Q: The target is a carrier domain-containing protein from Hyphomicrobiales, possibly just one domain of it: MPEVLPGDELVAFLVRRIAALTKQDEASIGLETSLVDAGLQSIDAVLLCGEVEDAFQVELDPALIFDHETLGSFAAAVKGLMAA

The starting antibody Fv, numbered sequentially along each chain, is: VH: EVQLQESGPSLVKPSQTLSLTCSVTGDSITKYFLSWIRKFPGNKLEYMGYIKRSGRTNYHPSLKSRISITRDTSKNQHYLQLSSVTTEDTATYYCANKQYMYWGEGTLVTVSA VL: DIVLTQSPATLSVTPGDSVSLSCRASQSVGSLLHWYQQKSHESPRLLIKYASTRVSGIPSRFSGSGSGTDFTLSINSVETEDFGMYFCQQSESRPLTFGGGTKLEIK

Backbone model:
Amino acid sequence: MPEVLPGDELVAFLVRRIAALTKQDEASIGLETSLVDAGLQSIDAVLLCGEVEDAFQVELDPALIFDHETLGSFAAAVKGLMAA
Amino acid sequence: EVQLQESGPSLVKPSQTLSLTCSVTGDSITKYFLSWIRKFPGNKLEYMGYIKRSGRTNYHPSLKSRISITRDTSKNQHYLQLSSVTTEDTATYYCANKQYMYWGEGTLVTVSA
Amino acid sequence: DIVLTQSPATLSVTPGDSVSLSCRASQSVGSLLHWYQQKSHESPRLLIKYASTRVSGIPSRFSGSGSGTDFTLSINSVETEDFGMYFCQQSESRPLTFGGGTKLEIK
């Protein structure tokens, strides 16, 4: 269940927010979770990206979230944008 | 090296609009969120709002009716306007970017009759 | 709004002492808690992000710990350049908020 390592604050945040948006248990969300299969709709993607932008001061195109098959791949892309 | 510098009047009368400029050198303002933060007498910090890379803004709810953050990408500047000021708006105003790693030097604005 | 309460308000120490500064959140912020230093006549400087990640270039004597509601900034063997204000800030929930600060001053 602890798919989130210490110091991986973005992944932990995404798990919390995706679970809330899709009305799932956080324990069912992990790095291999398919964002489309989890039921994340287009409106949810816009909301999630806005929350990430506020929390991490990174600007996201909502379409980016659907360019990635998994939460882990999306999180890695976001981390890359944060480092730039 | 990214550098930020605030400029504008140091004294503003109550009911007027406070207008400040943040001039940025060393990188384009279109690459970062650009934020305004203020520090009140007594060392209290308040996050006022930001302008995204796209030009869209997000404001602190308590300031939403009075605040405007804008930018001019050709001058590499962004701006703060705060209308209907009172003495409670006396503070040092900072601009900041890139997850608050780069802050301007700050400019003290006093609101007094 | 999430209220961050910092204690003590003032901490007077001699260089070489080790100190801990506290930040308590009114509700959980996970690990999205950050620490800033502000010296006299300077702008704030980010020290620690995400509770415990030291920003590049920050001396190793600074460390952060905690999660949820209780957070600590530790300075091991305070140096004269460390005196000033220290603020915590949370990014879990809008609006983003700062703590009231702790002044670290020479005894």
């Amino acid at each position: 269940m602890p798919e989130v390592l210490p110091g991986d604050e973005l992944v932990a945040f995404l798990v919390r927010r995706i679970a809330a948006l899709t009305k799932q248990d956080e324990a069912s969300i992990g790095l291999e979770t398919s964002l489309v299969d989890a039921g994340l709709q287009s409106i949810d993607a816009v909301l999630l990206c806005g929350e990430v932008e506020d929390a991490f001061q990174v600007e996201l195109d909502p379409a980016l979230i659907f360019d990635h098959e998994t939460l882990g791949s999306f999180a890695a892309a976001v981390k890359g944008l944060m480092a730039a | 090296e990214v550098q930020l510098q605030e400029s504008g009047p140091s004294l503003v009368k109550p009911s007027q609009t406070l207008s400040l400029t943040c001039s940025v050198t060393g990188d384009s303002i279109t690459k970062y969120f650009l934020s305004w933060i203020r520090k009140f007498p007594g060392n209290k910090l308040e996050y006022m709002g930001y302008i995204k890379r796209s030009g869209r803004t997000n404001y602190h709810p308590s300031l939403k009716s009075r605040i405007s953050i804008t930018r001019d990408t050709s001058k590499n500047q962004h701006y703060l306007q705060l209308s209907s000021v009172t003495t409670e708006d006396t503070a040092t105003y900072y601009c900041a970017n890139k997850q608050y790693m780069y802050w301007g030097e700050g400019t003290l604005v006093t609101v007094s009759a | 709004d999430i209220v961050l309460t910092q204690s003590p308000a003032t901490l007077s120490v001699t260089p070489g002492d080790s100190v801990s500064l506290s930040c308590r959140a009114s509700q959980s912020v996970g690990s999205l808690l950050h620490w800033y230093q502000q010296k006299s006549h300077e702008s704030p400087r980010l020290l620690i992000k995400y509770a415990s990640t030291r920003v590049s270039g920050i001396p190793s004597r600074f460390s952060g710990s905690g999660s949820g509601t209780d957070f600590t900034l530790s300075i091991n063997s305070v140096e004269t350049e460390d005196f000033g204000m220290y603020f915590c800030q949370q990014s879990e929930s809008r609006p983003l908020t700062f703590g009231g600060g702790t002044k670290l001053e020479i005894k």

A: All structures and binding outcomes here are computed predictions, not measurements.

Q: Would the binder bind better or worse after VL L96Q?

A: Far better, by prediction, so this becomes the current lead. Like leucine, the CDR-L3 glutamine only grazes target D54 and Q57. The gains lie elsewhere: VH Y50 packs against target D54, and VL E92 adds a salt bridge and backbone hydrogen bond to target R17. A polar side chain may suit this polar patch, but its own contacts don't explain the gain.

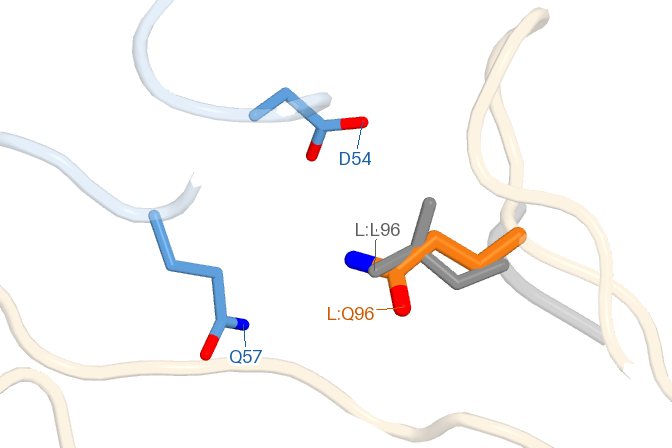
VL L96Q beside target D54 and Q57, with the old side chain gray, the new one orange and target residues blue. Throughout, dashed lines are the polar contacts of just the one model drawn; the discussion ignores those that don't recur across predictions.

Q: How does the VH F33K variant stack up against the current lead?

A: Far behind it in predicted binding. The CDR-H1 phenylalanine lies across target E53, Q57, V58 and E59, whereas lysine just brushes the glutamates. The pose shifts, and hydrogen bonds from VH S54 to target E59 and VH Q99 to target F56 disappear. Complementary charge seems a poor substitute for the ring's broad surface.

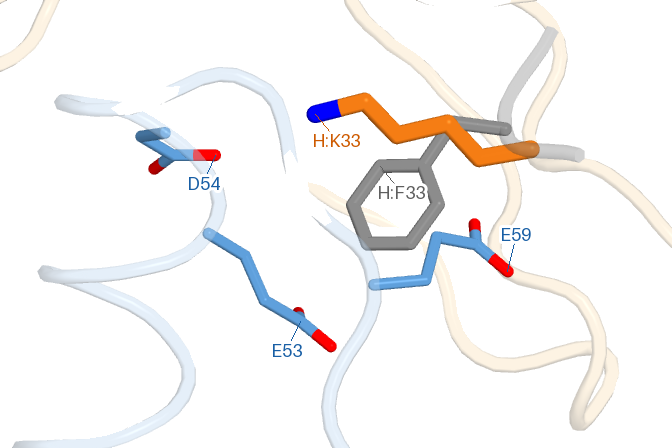
VH F33K near target E53, D54 and E59, with the old binder laid onto the new pose.

Q: Would VL E92F hurt how this binder sticks to the target?

A: Yes, it's predicted to hurt. Phenylalanine in CDR-L3 keeps the packing on target F13 and the backbone hydrogen bond to R17, but merely rests against R16 and R17, where glutamate forms salt bridges. VL S91 also stops packing on target A55. These arginines probably need an acidic partner.

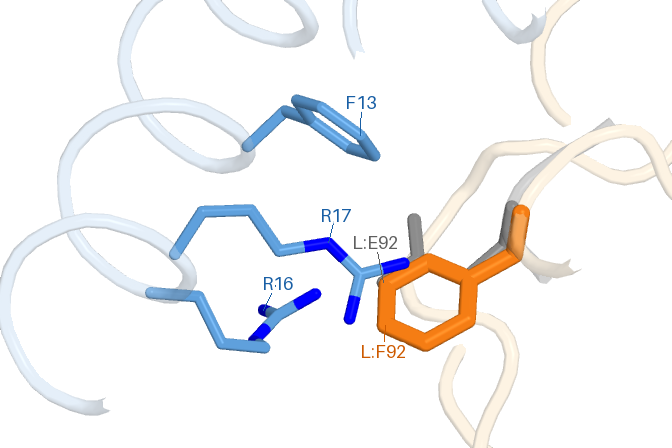
VL E92F with target F13, R16 and R17.

Q: Is binding better or worse after VH Q99T?

A: Worse, the prediction says. This CDR-H3 glutamine hydrogen-bonds to the backbone of target F56 and packs against Q57. Threonine keeps only a faint touch on Q57, presumably because it is too short to reach the backbone.

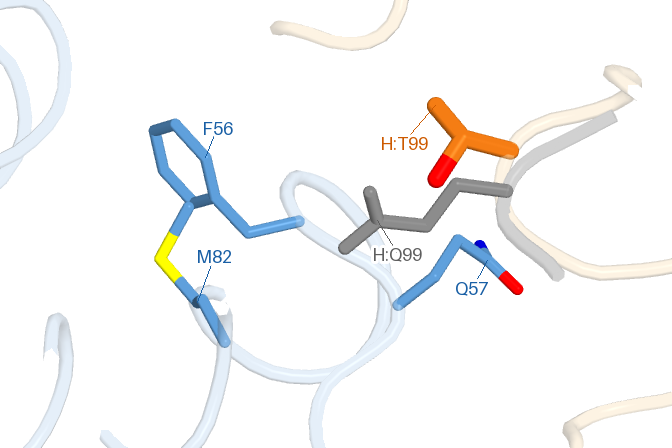
VH Q99T with target F56, Q57 and M82.

Q: How does VH K98M compare with the current lead?

A: Ahead of it in predicted binding, so it takes over. Neither residue at this CDR-H3 position holds steady contact with the target, so the effect looks indirect. VL K49, Y50 and T53 now gather against V4 in the target's N-terminal loop, although VL S91 loses its hydrogen bond to the target's A55 backbone.

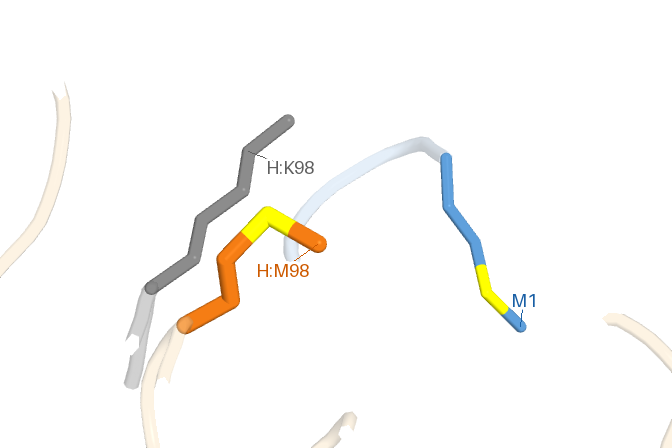
VH K98M with target M1.

Q: Would VH R53P + VH M101G + VL V55M hurt binding?

A: No, it should help, actually, and all three are carried forward. In CDR-H2, proline trades arginine's backbone hydrogen bond to target E59 for packing. The CDR-H3 glycine gives up contact with target E3, while the longer CDR-L2 methionine reaches E3 as well as V4. VH M98 now packs on target Q57, and VL S91 regains its hydrogen bond. No single change can be credited.

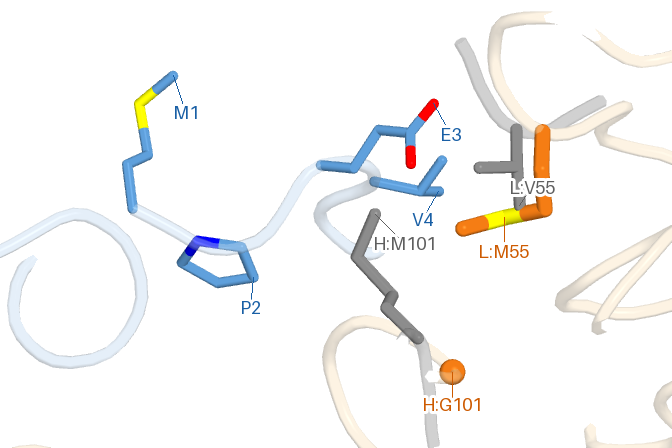
VL V55M and VH M101G with target M1, P2, E3 and V4.

Q: Better or worse after VH F33N + VL S31R + VL L32F?

A: Far worse by prediction, with no reliable pose from which to read new contacts. The variant removes the VH F33 ring and, in CDR-L1, enlarges both the serine that skims target E9 and the leucine nestled against E9, F13 and F56. Lost packing or crowding could be responsible, but the changes can't be separated.

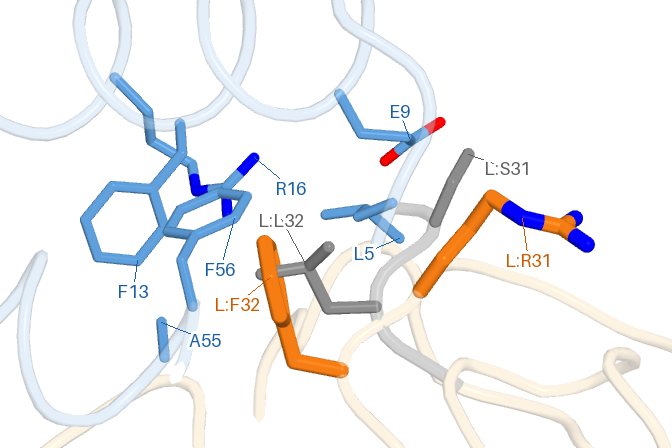
VL L32F and VL S31R with target L5, E9, F13, R16, A55 and F56.

Q: Where does VL S56T stand against the current lead?

A: Roughly level in predicted binding, so it isn't kept. Serine and threonine both just skim target E3 from CDR-L2, leaving the added methyl group little to do.

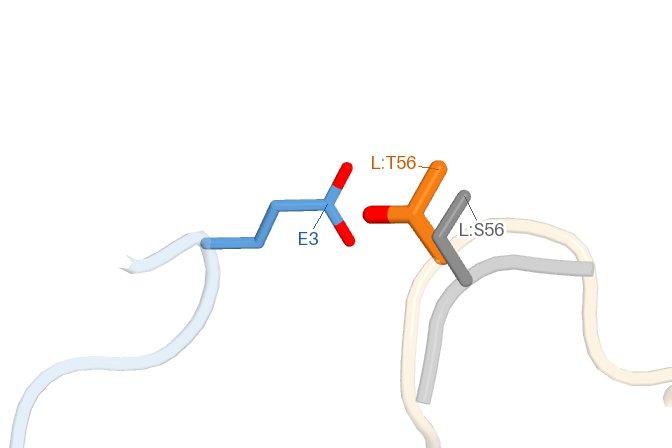
VL S56T beside target E3.

Q: Would VH F33I + VL S56T + VL S91R weaken binding?

A: Yes, it's predicted to hurt badly. Isoleucine keeps target Q57 and V58 but misses E53 and E59. The CDR-L3 arginine still packs on target A55 but loses serine's hydrogen bond, and threonine grazes target P2. VH Q99 gains a hydrogen bond to target M82, but VL Y50 and M55 release target V4, and VL E92 loses its backbone bond to target R17. Since VL S56T alone looks neutral, suspicion falls on the other two.

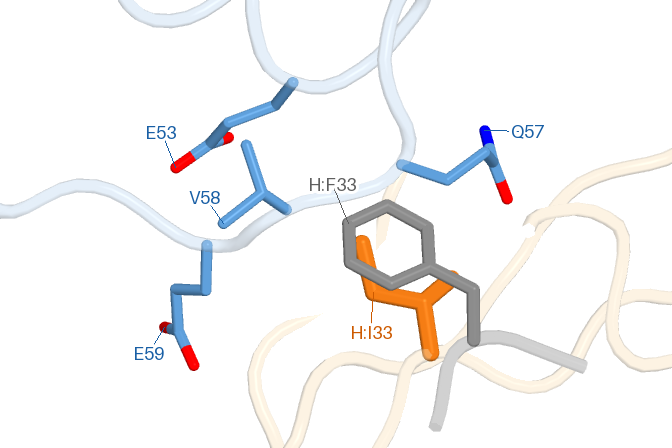
VH F33I with target E53, Q57, V58 and E59.

Q: Would the binder do better or worse with VH F33S?

A: Far worse, according to the prediction. Serine hardly reaches target Q57 and leaves E53, V58 and E59 altogether. With no other change involved, this points to the ring's packing as a mainstay of the interface.

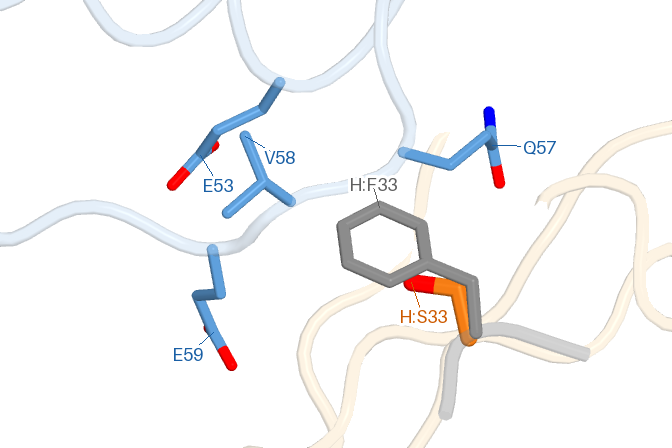
VH F33S with target E53, Q57, V58 and E59.

Q: How does the VH Y100N variant stack up?

A: About level with the current lead in predicted binding. The CDR-H3 tyrosine packs on target M1 and P2 and hydrogen-bonds to the M1 backbone, while asparagine only brushes them. VL Y50 picks up target L5, and VH M98 loses target Q57. The chain's tip may be too mobile for holding it to matter much.

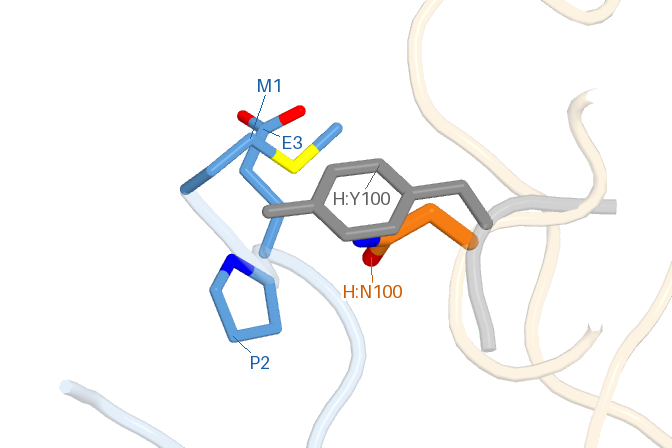
VH Y100N with target M1, P2 and E3.

Q: Would VH Y100Q hurt binding?

A: No, likely no real effect is the prediction. Glutamine gives up tyrosine's hydrogen bond and packing, only grazing target M1 and E3, and VL Y50 again picks up target L5. The ring looks dispensable, though the current lead retains it.

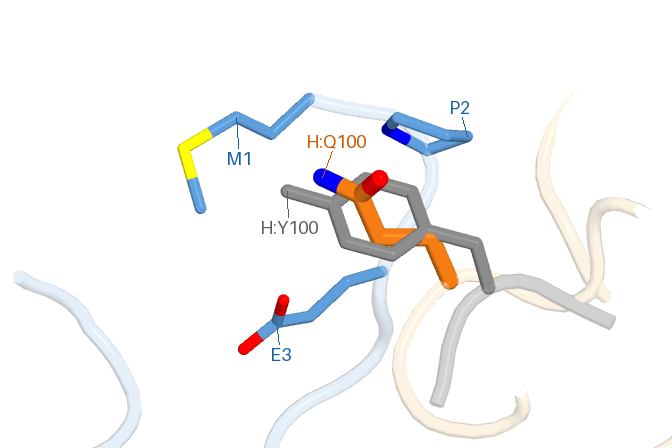
VH Y100Q with target M1, P2 and E3.

Q: Is binding better or worse after VH Y50F + VL Y50W + VL S91N?

A: Worse, as modelled. In CDR-H2, phenylalanine still packs on target D54 but lacks the hydroxyl that hydrogen-bonds to it. The CDR-L2 tryptophan adds target L5 to tyrosine's V4, P6, E9 and F56, and asparagine preserves serine's contacts with target A55. VH K52 and R56 gain salt bridges to target D54 and E53, respectively, while VH M98 loses target Q57 and VL L32 loses target E9. The missing hydroxyl is a plausible cause, but it isn't isolated.

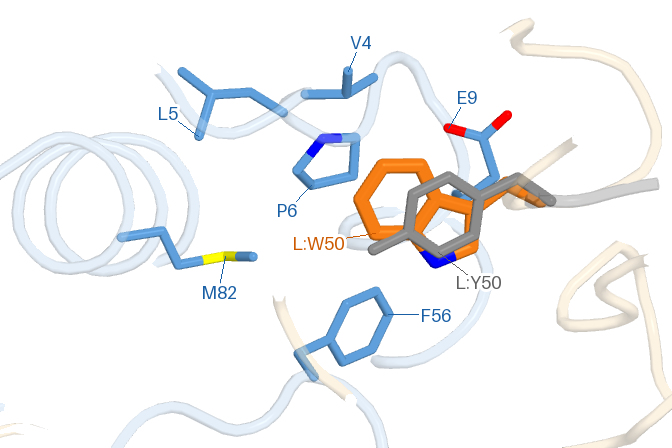
VL Y50W with target V4, L5, P6, E9, F56 and M82.

Q: How does VH K31R + VH Y32Q + VH Y100N fare against the current lead?

A: Roughly level, by prediction. In CDR-H1, neither residue at VH 31 steadily touches the target, and VH 32 loses only a glancing contact with target M1. Asparagine lets go of target M1 and P2 and skims E3, and VH M98 slips off target Q57. These positions seem peripheral.

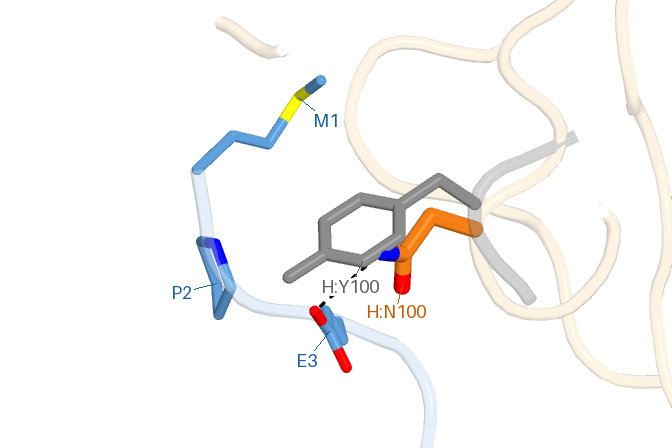
VH Y100N with target M1, P2 and E3.

Q: Would VL M55Y hurt the binder's hold?

A: No, it's expected to make little difference, and methionine stays. Tyrosine covers the same target residues, E3 and V4, so either bulky side chain seems to serve. A new salt bridge from VH K52 to target E59 and packing of VL Y50 on target L5 bring no clear benefit.

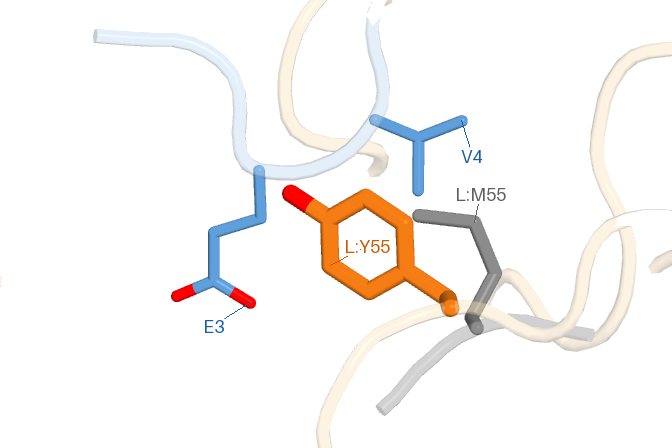
VL M55Y with target E3 and V4.

Q: Would the binder bind better or worse after VL Y50R?

A: Far worse, in the prediction. Arginine forms a salt bridge with target E9 but abandons V4, P6 and F56. VL T53 and M55 also lose target V4, and VH M98 loses target Q57. This largely nonpolar patch apparently needs a ring more than E9 needs a countercharge.

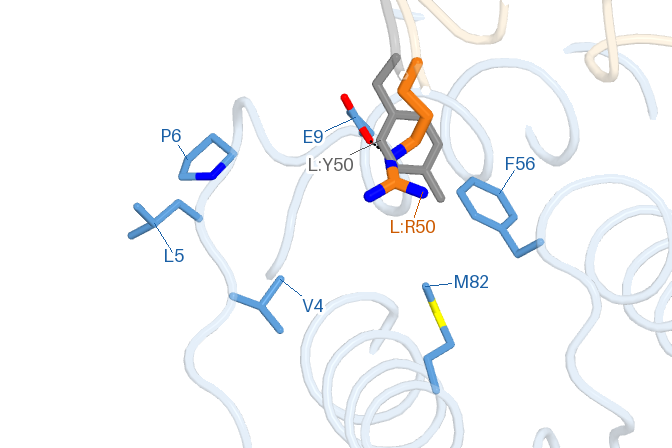
VL Y50R with target V4, L5, P6, E9, F56 and M82.

Q: How does VH N58Y stack up against the current lead?

A: Roughly level in predicted binding, so it isn't adopted. Asparagine and tyrosine alike barely reach target D54 from CDR-H2, and the extra bulk finds nothing more to hold.

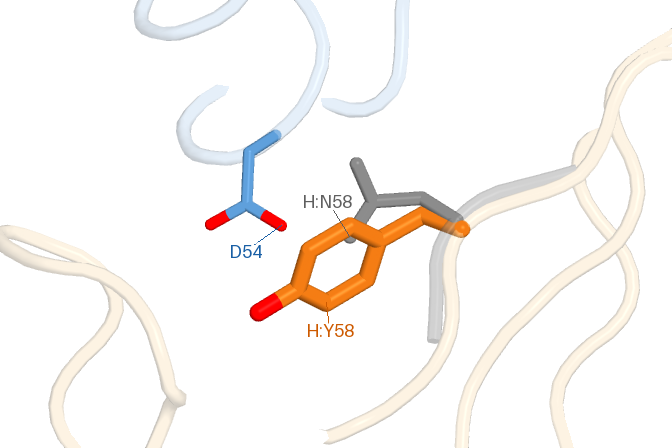
VH N58Y beside target D54.

Q: Which design is best overall?

A: The one carrying VH R53P + VH K98M + VH M101G + VL V55M + VL L96Q. It has a confidently modelled interface and is predicted to bind far better than the start.

Its sequence is: VH: EVQLQESGPSLVKPSQTLSLTCSVTGDSITKYFLSWIRKFPGNKLEYMGYIKPSGRTNYHPSLKSRISITRDTSKNQHYLQLSSVTTEDTATYYCANMQYGYWGEGTLVTVSA VL: DIVLTQSPATLSVTPGDSVSLSCRASQSVGSLLHWYQQKSHESPRLLIKYASTRMSGIPSRFSGSGSGTDFTLSINSVETEDFGMYFCQQSESRPQTFGGGTKLEIK

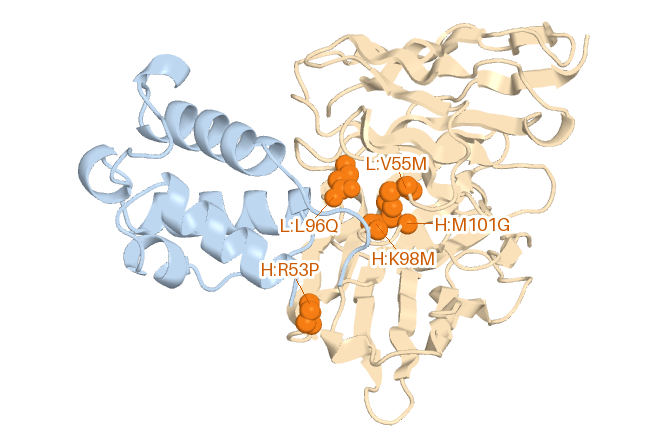
The whole final complex, with the target pale blue, the binder pale orange and side chains that differ from the start as orange spheres.

Q: What does this target want from a binder?

A: The predictions favor aromatic rings at two sites: phenylalanine at VH 33 across target E53 and Q57 to E59, and tyrosine at VL 50 over target V4, P6, E9 and F56. They also favor glutamate at VL 92 for target R16 and R17, glutamine at VH 99 to reach the target backbone around F56 and Q57, and glutamine at VL 96, which in the final model hydrogen-bonds to the target's D54 backbone. Methionine at VH 98 helps, perhaps indirectly, and a bulky residue suits VL 55. VH Y50, VL L32 and VL S91 look worth keeping, though none is changed alone, while VH 58, VH 100 and VL 56 tolerate the changes tried.

The predictions argue against shrinking VH 33 or VH 99, removing the charge at VL 92, or trading either key ring for a positive charge just because the target is acidic.